Scientist: The target is a PEGA domain-containing protein from a marine sediment metagenome, possibly just one domain of it, and the binder is an antibody Fv.

Target: MATITGMVVEKWTRRPVSGVRISVGHYVGVTDAMGRFNIEAPTGNYQVSISKAGFHPTIMPLNLLGATNVGSISIESQVVAL

Starting design: VH: QVQLVESGGGVVQPGRSLRLSCAASGFIFSDDLSHWVRQAPGKGLEWVAVIDSDGSKKYYTDSVKGRFTISRDNSKNTLYLQMNTLRAEDTAVYYCARTDVGDEGDDYYLRHVWGKGTTVTVSS VL: DIQMTQSPSSLSASVGDRVTITCRASQSIGSALNWYQQKPGKAPKLLIYAASILQSGVPSRFSGSGSGTDFTLTISSLQPEDFATYYCQQHYKGRSTFGGGTKVEIK

Predicted starting complex, target first:
């Protein structure tokens, strides 16, 4: 088991986004009020899924070898621009 | 301490080109938004352009579209503005501004840094 | 483009006064609004981001409110160092527009 940490922000405002589901295989976390997540999962290769209603889904490849802080992850609202 | 330093300003005739640079020191920006903002003498602030961290998205104010190109070289932690076909109305102080999120201690905060500006004067 | 109408264009106030500056967007921008302070000869300084979040190191007498189209910057008790020009900036979906600015003069 290794720990994956990070935070999720809205791409343009840089505001933290709470309630974002982070899936690492079968292991799931949700971002807190500061947009932070902390998930434990077995070491291995993953296609990490980052999702919330009203946002474009994002997939991030991750090779989990040990405790890893992935930094900030930007997600973009589906609201029509311009 | 984090600093942004613009360079490349000067006095040029209409129709000529300049390239502005904005070098960052004291911090390496990785998941940031980078902007150029200008201010004509005695006037308000005008946003010019934005580029995201990998350069995949770029937006420009309408008056500079097709003439200006924003770019970045992440290996040099440097932002650029290529300004072609300069006009008198482009005369301004040009600022770069970069925005990232910081994690100093235990709390989220916005890292928001401005340069001191570089002056561009377009006159015949 | 989204137009930002900032008012008033200037005001005079005394130390200790409550000062209110408004910005209106021509269409909804959610919370994608920043407030800046600029003193002569200096780069702008961020005060408020995401409409209401106080930037680190900014005095608590500054506050921001609003969402959608109508936004307010409030200085609860004006201080001599608050003499400056203030700007709002929308940055909805990457593109940006500044308001016209508000010059605050100390009486």
């Amino acid at each position: 088991m290794a720990t994956i940490t990070g935070m999720v922000v809205e791409k343009w405002t840089r505001r933290p986004v709470s309630g974002v589901r982070i899936s690492v295989g079968h292991y799931v976390g949700v971002t807190d009020a500061m947009g932070r997540f902390n998930i434990e999962a077995p070491t291995g290769n993953y296609q990490v899924s980052i999702s919330k209603a009203g946002f474009h889904p994002t997939i991030m490849p991750l090779n989990l070898l040990g405790a890893t802080n992935v930094g900030s992850i930007s997600i973009e609202s589906q609201v029509v621009a311009l | 301490q984090v600093q942004l330093v613009e360079s490349g300003g000067g006095v040029v005739q209409p129709g000529r080109s300049l390239r502005l640079s904005c070098a960052a020191s004291g911090f390496i920006f990785s998941d940031d938004l980078s902007h150029w903002v200008r201010q004509a003498p005695g006037k308000g602030l005008e946003w010019v352009a934005v580029i995201d961290s990998d350069g995949s998205k770029k937006y420009y104010t309408d008056s500079v579209k097709g003439r200006f190109t924003i770019s970045r070289d992440n290996s040099k932690n440097t932002l650029y503005l290529q300004m072609n076909t300069l006009r008198a109305e482009d005369t301004a102080v040009y600022y770069c501004a970069r925005t990232d999120v910081g994690d100093e201690g235990d709390d989220y905060y916005l890292r928001h840094v401005w340069g001191k500006g570089t002056t561009v004067t377009v006159s015949s | 483009d989204i137009q930002m109408t900032q008012s008033p264009s200037s005001l005079s106030a005394s130390v200790g006064d409550r000062v209110t500056i408004t910005c209106r967007a021509s269409q909804s921008i959610g919370s994608a609004l920043n407030w800046y302070q600029q003193k002569p000869g200096k780069a702008p300084k961020l005060l408020i981001y995401a409409a209401s979040i106080l930037q680190s190191g900014v005095p608590s007498r500054f506050s921001g409110s609003g969402s959608g189209t109508d936004f307010t910057l409030t200085i609860s008790s004006l201080q001599p160092e608050d003499f400056a020009t203030y700007y709002c900036q929308q940055h909805y979906k990457g593109r940006s527009t500044f308001g016209g600015g508000t010059k605050v003069e100390i009486k």

How does the design sit?

Colleague: All structures and outcomes here are model predictions, untested by experiment. Numbering runs sequentially along each chain, not by an antibody scheme. The Fv gathers around the target loop from K11 to P16. VH D31 and D52 form salt bridges with target R14 and K11, while VH L33, K57 and Y59 lie against W12. CDR-H3 reaches across to target M7, V9 and R36, and VL meets W12, T13 and R15.

Scientist: The first round swaps Y to I at position 108 of VH. What does that do?

Colleague: The tyrosine rests on target M7, P16 and M34 and hydrogen-bonds to the R14 backbone. The swap is predicted to be harmless, with no real gain. Isoleucine loses P16 and the hydrogen bond but keeps both methionines and reaches R36, so hydrophobic contact may suffice. The baseline stays.

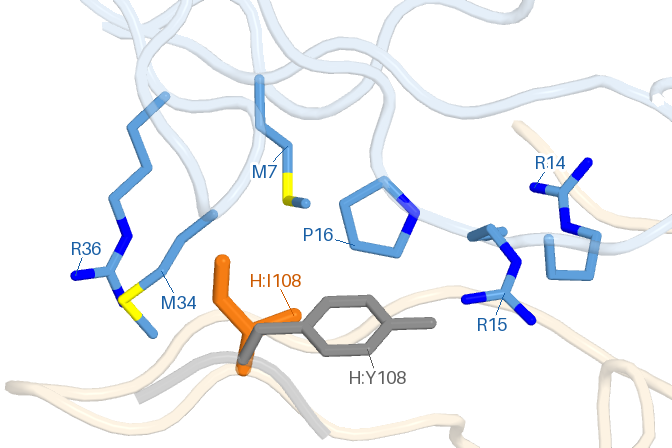
VH Y to I at position 108 near target M7, P16, M34 and R36, with the old side chain gray, the new one orange and target residues blue. The close-ups each come from a single predicted structure, whose polar contacts are dashed; some don't hold up in repeat predictions, and the text doesn't count them.

Scientist: What about L to N at VH position 33, with H to N at VL position 91?

Colleague: The leucine lies against target W12 and R14; the histidine touches T13 and hydrogen-bonds to the W12 backbone. Together, the swaps are predicted to be very harmful, and no reliable pose emerges. A polar amide may suit the tryptophan poorly, but this round cannot separate the swaps.

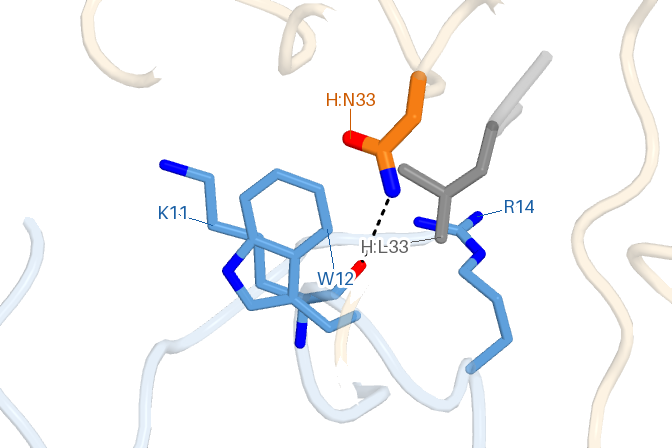
VH L to N at position 33, with target K11, W12 and R14.

Scientist: And D to I at position 31 with Y to G at position 59, both in VH?

Colleague: D31 holds target R14 by a salt bridge and a backbone hydrogen bond, and also bonds to S72 and S74. Y59 leans on W12. The pair is predicted to weaken binding sharply, leaving the placement uncertain. Losing the charge, the ring or both could be responsible.

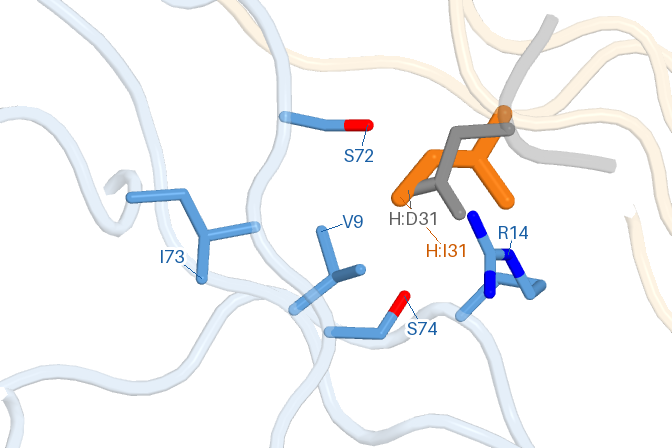
VH D to I at position 31, overlaid on the earlier pose, with target R14, S72 and S74.

Scientist: Next is D to W at VH position 52, with Y to W at VL position 92.

Colleague: D52 pairs with target K11, while Y92 only grazes V80. This is predicted to be harmful, and the model settles on no pose. Tryptophan cannot replace the salt bridge, though the VL swap may matter too.

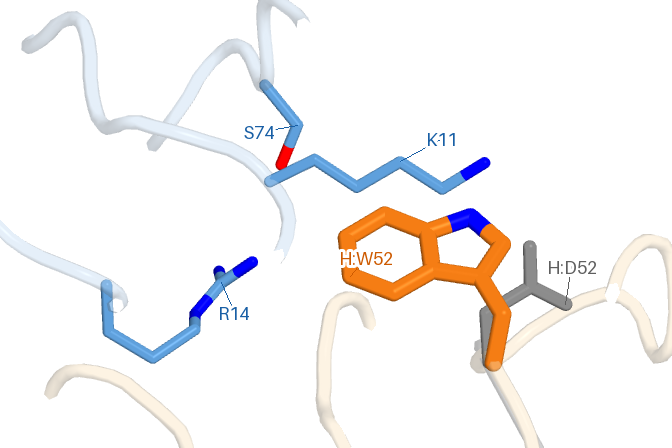
VH D to W at position 52, with target K11, R14 and S74.

Scientist: Suppose VH takes D to Q at position 31 and L to M at position 33?

Colleague: Those are the contacts with target R14, S72, S74 and W12 again. The combination is predicted to be very harmful, with no dependable pose. Glutamine drops the charge and methionine changes the hydrophobic shape, and either might upset the fit.

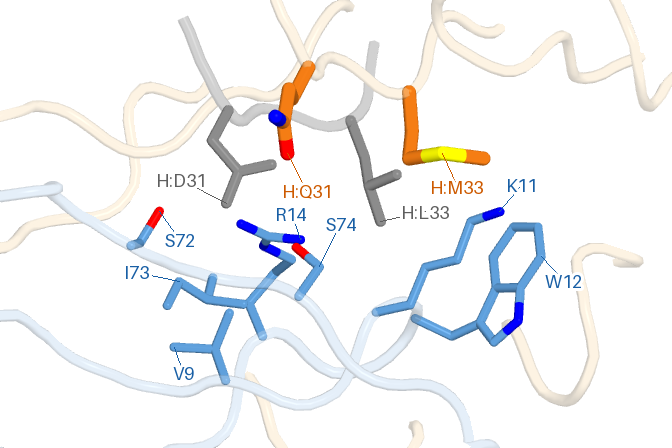
VH D to Q at position 31 and L to M at position 33, with target W12, R14, S72 and S74.

Scientist: How about T to D at position 99 and D to E at position 103, in VH?

Colleague: T99 just brushes target R14, and D103 forms a salt bridge with R36. These swaps are predicted to strengthen binding, so both enter the baseline. E103 hydrogen-bonds to target N69, VH D107 takes over R36, and VH V101 meets S72, while VH Y108 loses P16 and its R14 bond. D99 still hardly touches R14, though a nearby negative charge may help. Neither swap can claim sole credit.

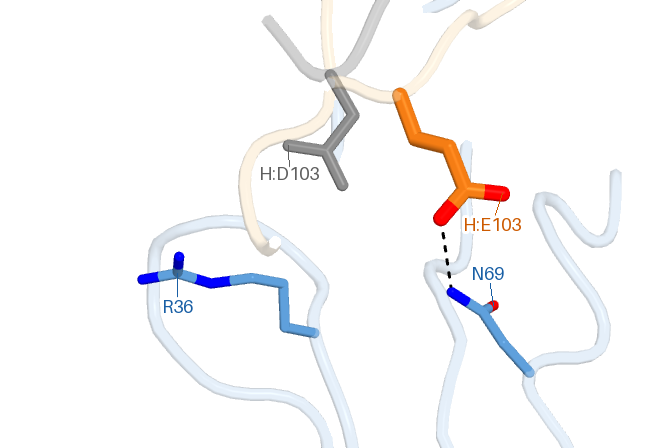
VH D to E at position 103, with target R36 and N69.

Scientist: From there, what of V to N at VH position 101 and G to M at VL position 94?

Colleague: The valine sits against target S72, and the glycine skims W12. Binding is predicted to weaken greatly, and no convincing pose remains. Lost nonpolar contact or crowding at the glycine could explain it.

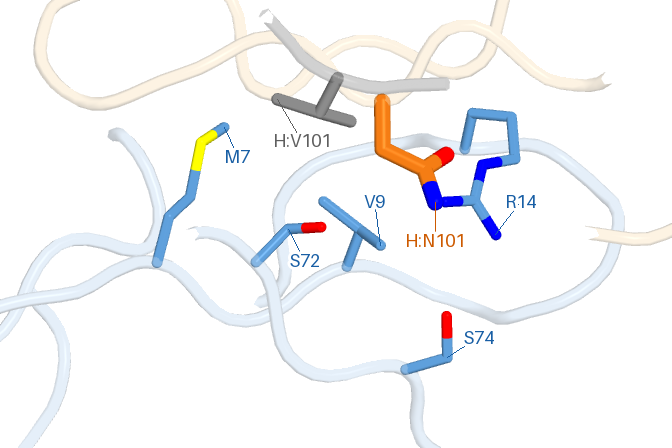
VH V to N at position 101, overlaid on the earlier pose, with target V9, S72 and S74.

Scientist: And L to I at VH position 33, alone?

Colleague: Leucine contacts target W12 and R14. This swap is predicted to be harmless. Isoleucine keeps W12 and trades R14 for K11, suggesting that a similar branched hydrophobe fits. With no gain, the baseline keeps leucine.

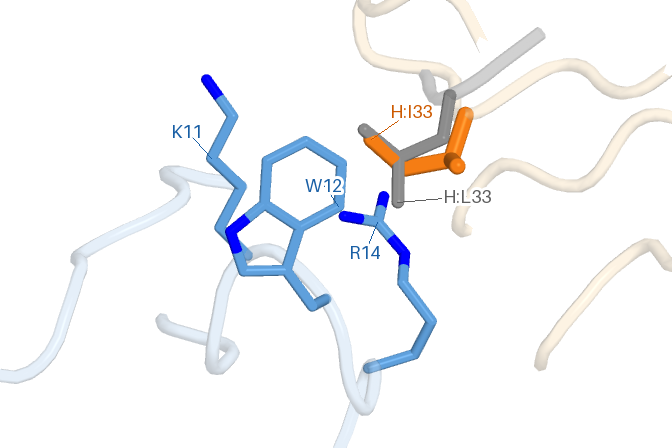
VH L to I at position 33, with target K11, W12 and R14.

Scientist: Now VH takes K to R at position 57 and E to P at position 103.

Colleague: In the baseline, K57 pairs with target E76, and E103 bonds to N69. The pair is predicted to be helpful and carries forward. Arginine keeps the salt bridge and also lies against W12, while proline rests on N69. VH V101 and Y108 gain hydrogen bonds with target S72 and G6. Arginine's flat guanidinium may suit the tryptophan, and proline may steady the loop, but their shares are unknown.

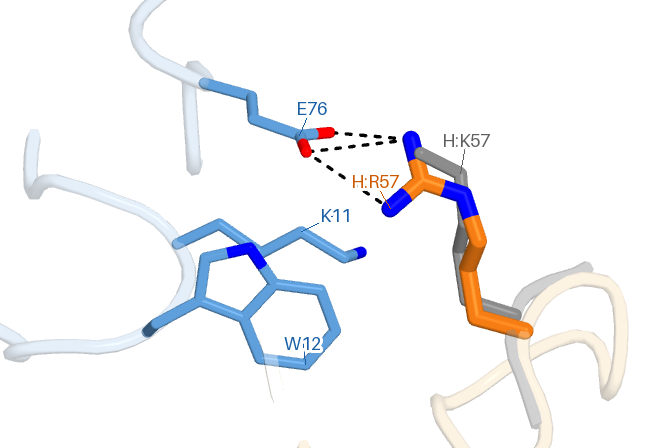
VH K to R at position 57, with target K11, W12 and E76.

Scientist: What does H to N at VL position 91 do by itself?

Colleague: The histidine bonds to the target W12 backbone and touches T13. The swap is predicted to strengthen binding and joins the baseline. Asparagine keeps the bond but loses T13, and VL S31 and A50 lose hydrogen bonds to R15, so the contacts don't explain the gain. It does cast suspicion on VH N33 in the second round, although the baseline differs.

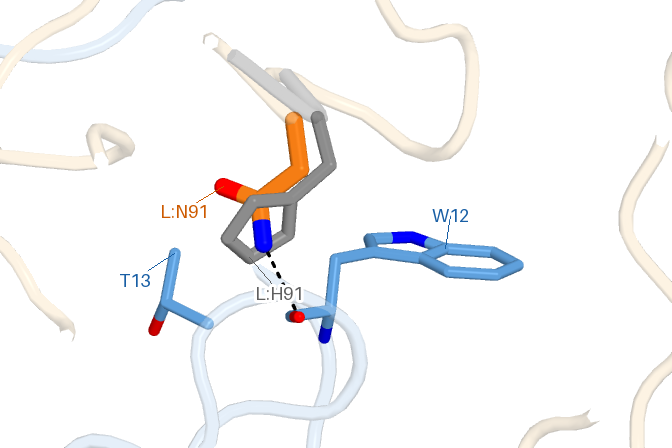
VL H to N at position 91, with target W12 and T13.

Scientist: What about D to F at VH position 31?

Colleague: D31 now hydrogen-bonds to target S74 and, through a backbone bond, to R14. The swap is predicted to be harmful. Phenylalanine finds no stable partner, and VH V101 and Y108 lose bonds to target S72 and N69, although VH D32 pairs with R14. This polar patch seems to prefer a short hydrogen-bonding side chain.

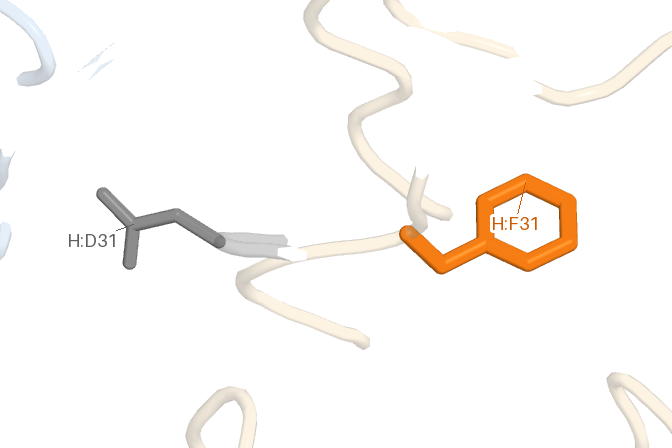
VH D to F at position 31, with the old binder overlaid on the new pose and no target residue close enough to draw.

Scientist: And that same swap with A to N at VL position 50?

Colleague: Alongside D31's bonds, this alters the alanine resting against target R15. The pair is predicted to weaken binding severely, more than F31 alone. N50 still touches R15, but VH L110 and VL Y49 lose R14. In this background the asparagine seems to add harm, perhaps through its size.

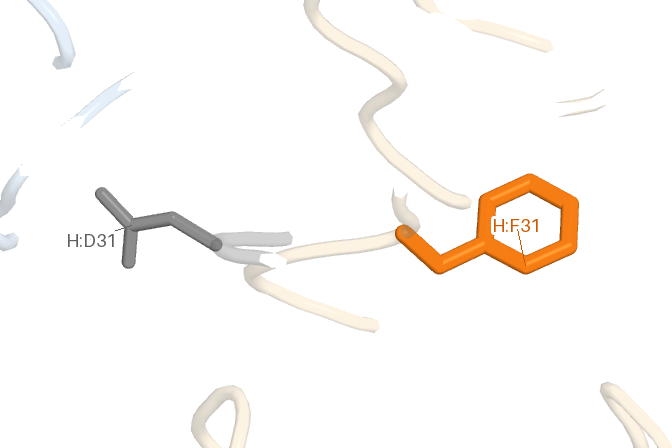
VH D to F at position 31 in the paired variant, with the old binder overlaid on the new pose and no target residue within drawing range.

Scientist: How does D to K at VH position 99 fare?

Colleague: In this baseline, D99 has a salt bridge and a backbone hydrogen bond with target R14. Lysine is predicted to be very harmful, and the Fv has no reliable placement. A positive charge facing arginine probably turns attraction into repulsion.

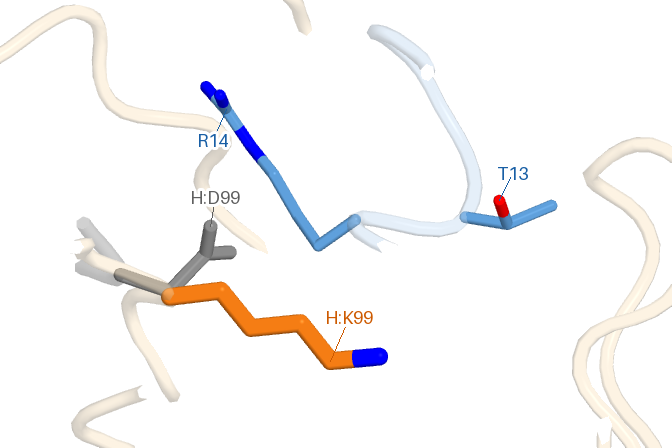
VH D to K at position 99, with target T13 and R14.

Scientist: And G to N at VL position 94?

Colleague: The glycine makes only glancing contact with target W12. The swap is predicted to weaken binding greatly. Asparagine presses against W12, while VH R57 loses that tryptophan, VH D99 its R14 salt bridge and VH P103 its N69 contact. Despite gains elsewhere, an added side chain seems to disturb the fit, consistent with the earlier methionine variant.

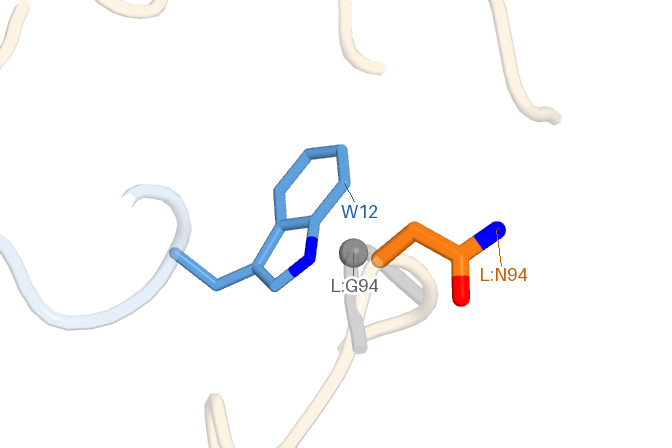
VL G to N at position 94, with target W12.

Scientist: What happens with D to K at position 32 and L to I at position 33, in VH?

Colleague: D32 sits at the fringe of target R14, and L33 contacts W12 and R14. Together they are predicted to be very harmful, with no trustworthy pose. Since isoleucine is tolerated on an earlier baseline, lysine near R14 is the likelier cause.

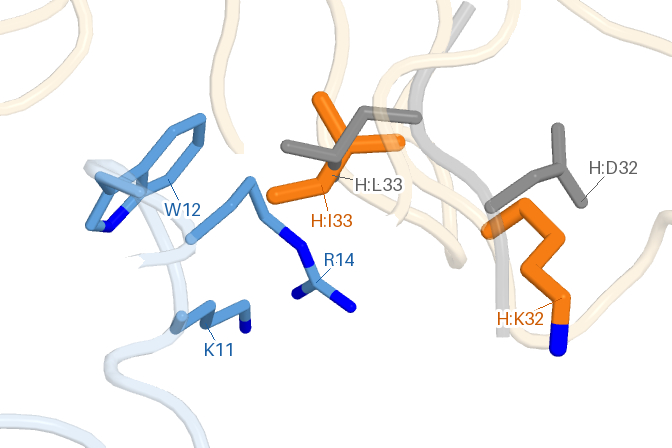
VH D to K at position 32 and L to I at position 33, with target K11, W12 and R14.

Scientist: What about G to F at VL position 30?

Colleague: That glycine has no lasting target contact. The swap is predicted to weaken binding considerably. Phenylalanine makes none either, and VH P103 loses target N69. The contacts explain little; the VL loop may need glycine's flexibility.

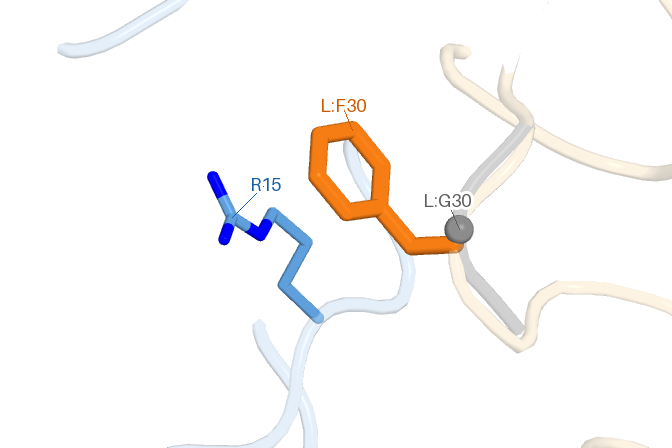
VL G to F at position 30, with the old binder overlaid on the new pose, near target R15.

Scientist: And D to Q at VH position 32, with S to L at VL position 28?

Colleague: D32 lightly touches target R14, and S28 has no regular partner. These swaps are predicted to be harmful. Neither new residue holds the target, although VH D31 and VL S31 gain bonds to S72 and R15. Losing negative charge near R14 may contribute, but the swaps aren't separated.

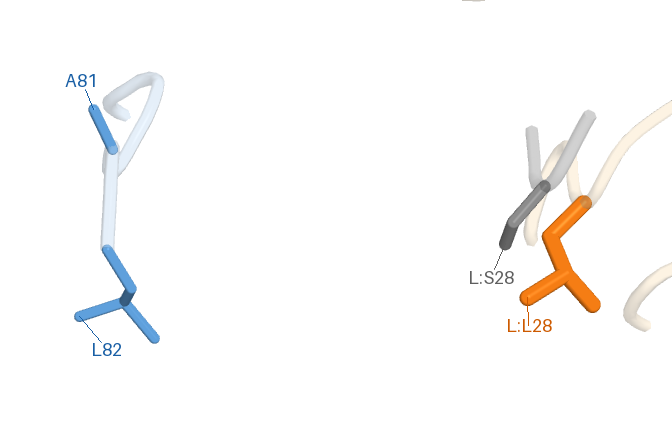
VL S to L at position 28, with target A81 and L82.

Scientist: Which design comes out best overall?

Colleague: The one with VH R57, D99 and P103 and VL N91. It is predicted to bind far better than the start, with moderate confidence in its interface.

Final design: VH: QVQLVESGGGVVQPGRSLRLSCAASGFIFSDDLSHWVRQAPGKGLEWVAVIDSDGSRKYYTDSVKGRFTISRDNSKNTLYLQMNTLRAEDTAVYYCARDDVGPEGDDYYLRHVWGKGTTVTVSS VL: DIQMTQSPSSLSASVGDRVTITCRASQSIGSALNWYQQKPGKAPKLLIYAASILQSGVPSRFSGSGSGTDFTLTISSLQPEDFATYYCQQNYKGRSTFGGGTKVEIK

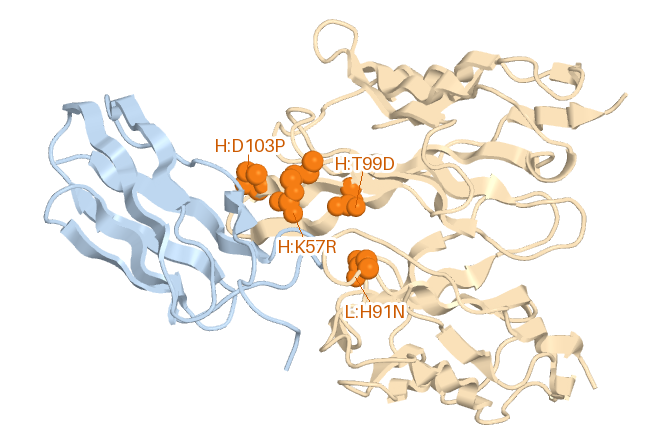
The final complex, with the target pale blue, the binder pale orange and side chains changed from the start as orange spheres.

Scientist: So what does this target want?

Colleague: The predictions favor acidic side chains facing its basic ones: VH D99 at R14, D52 at K11 and D107 at R36, with VH D31 hydrogen-bonding to R14 and S74. Target W12 suits a branched hydrophobe at VH 33, flanked by VH Y59 and R57, which also pairs with E76, while VL N91 bonds to its backbone. VH V101, P103 and Y108 cover the surface around target M7, V9, N69 and S72, though isoleucine at 108 is tolerated in the starting design. The predictions disfavor positive charge near R14, a bulky hydrophobe at VH 31, and larger residues at VL G30, G94 and probably A50.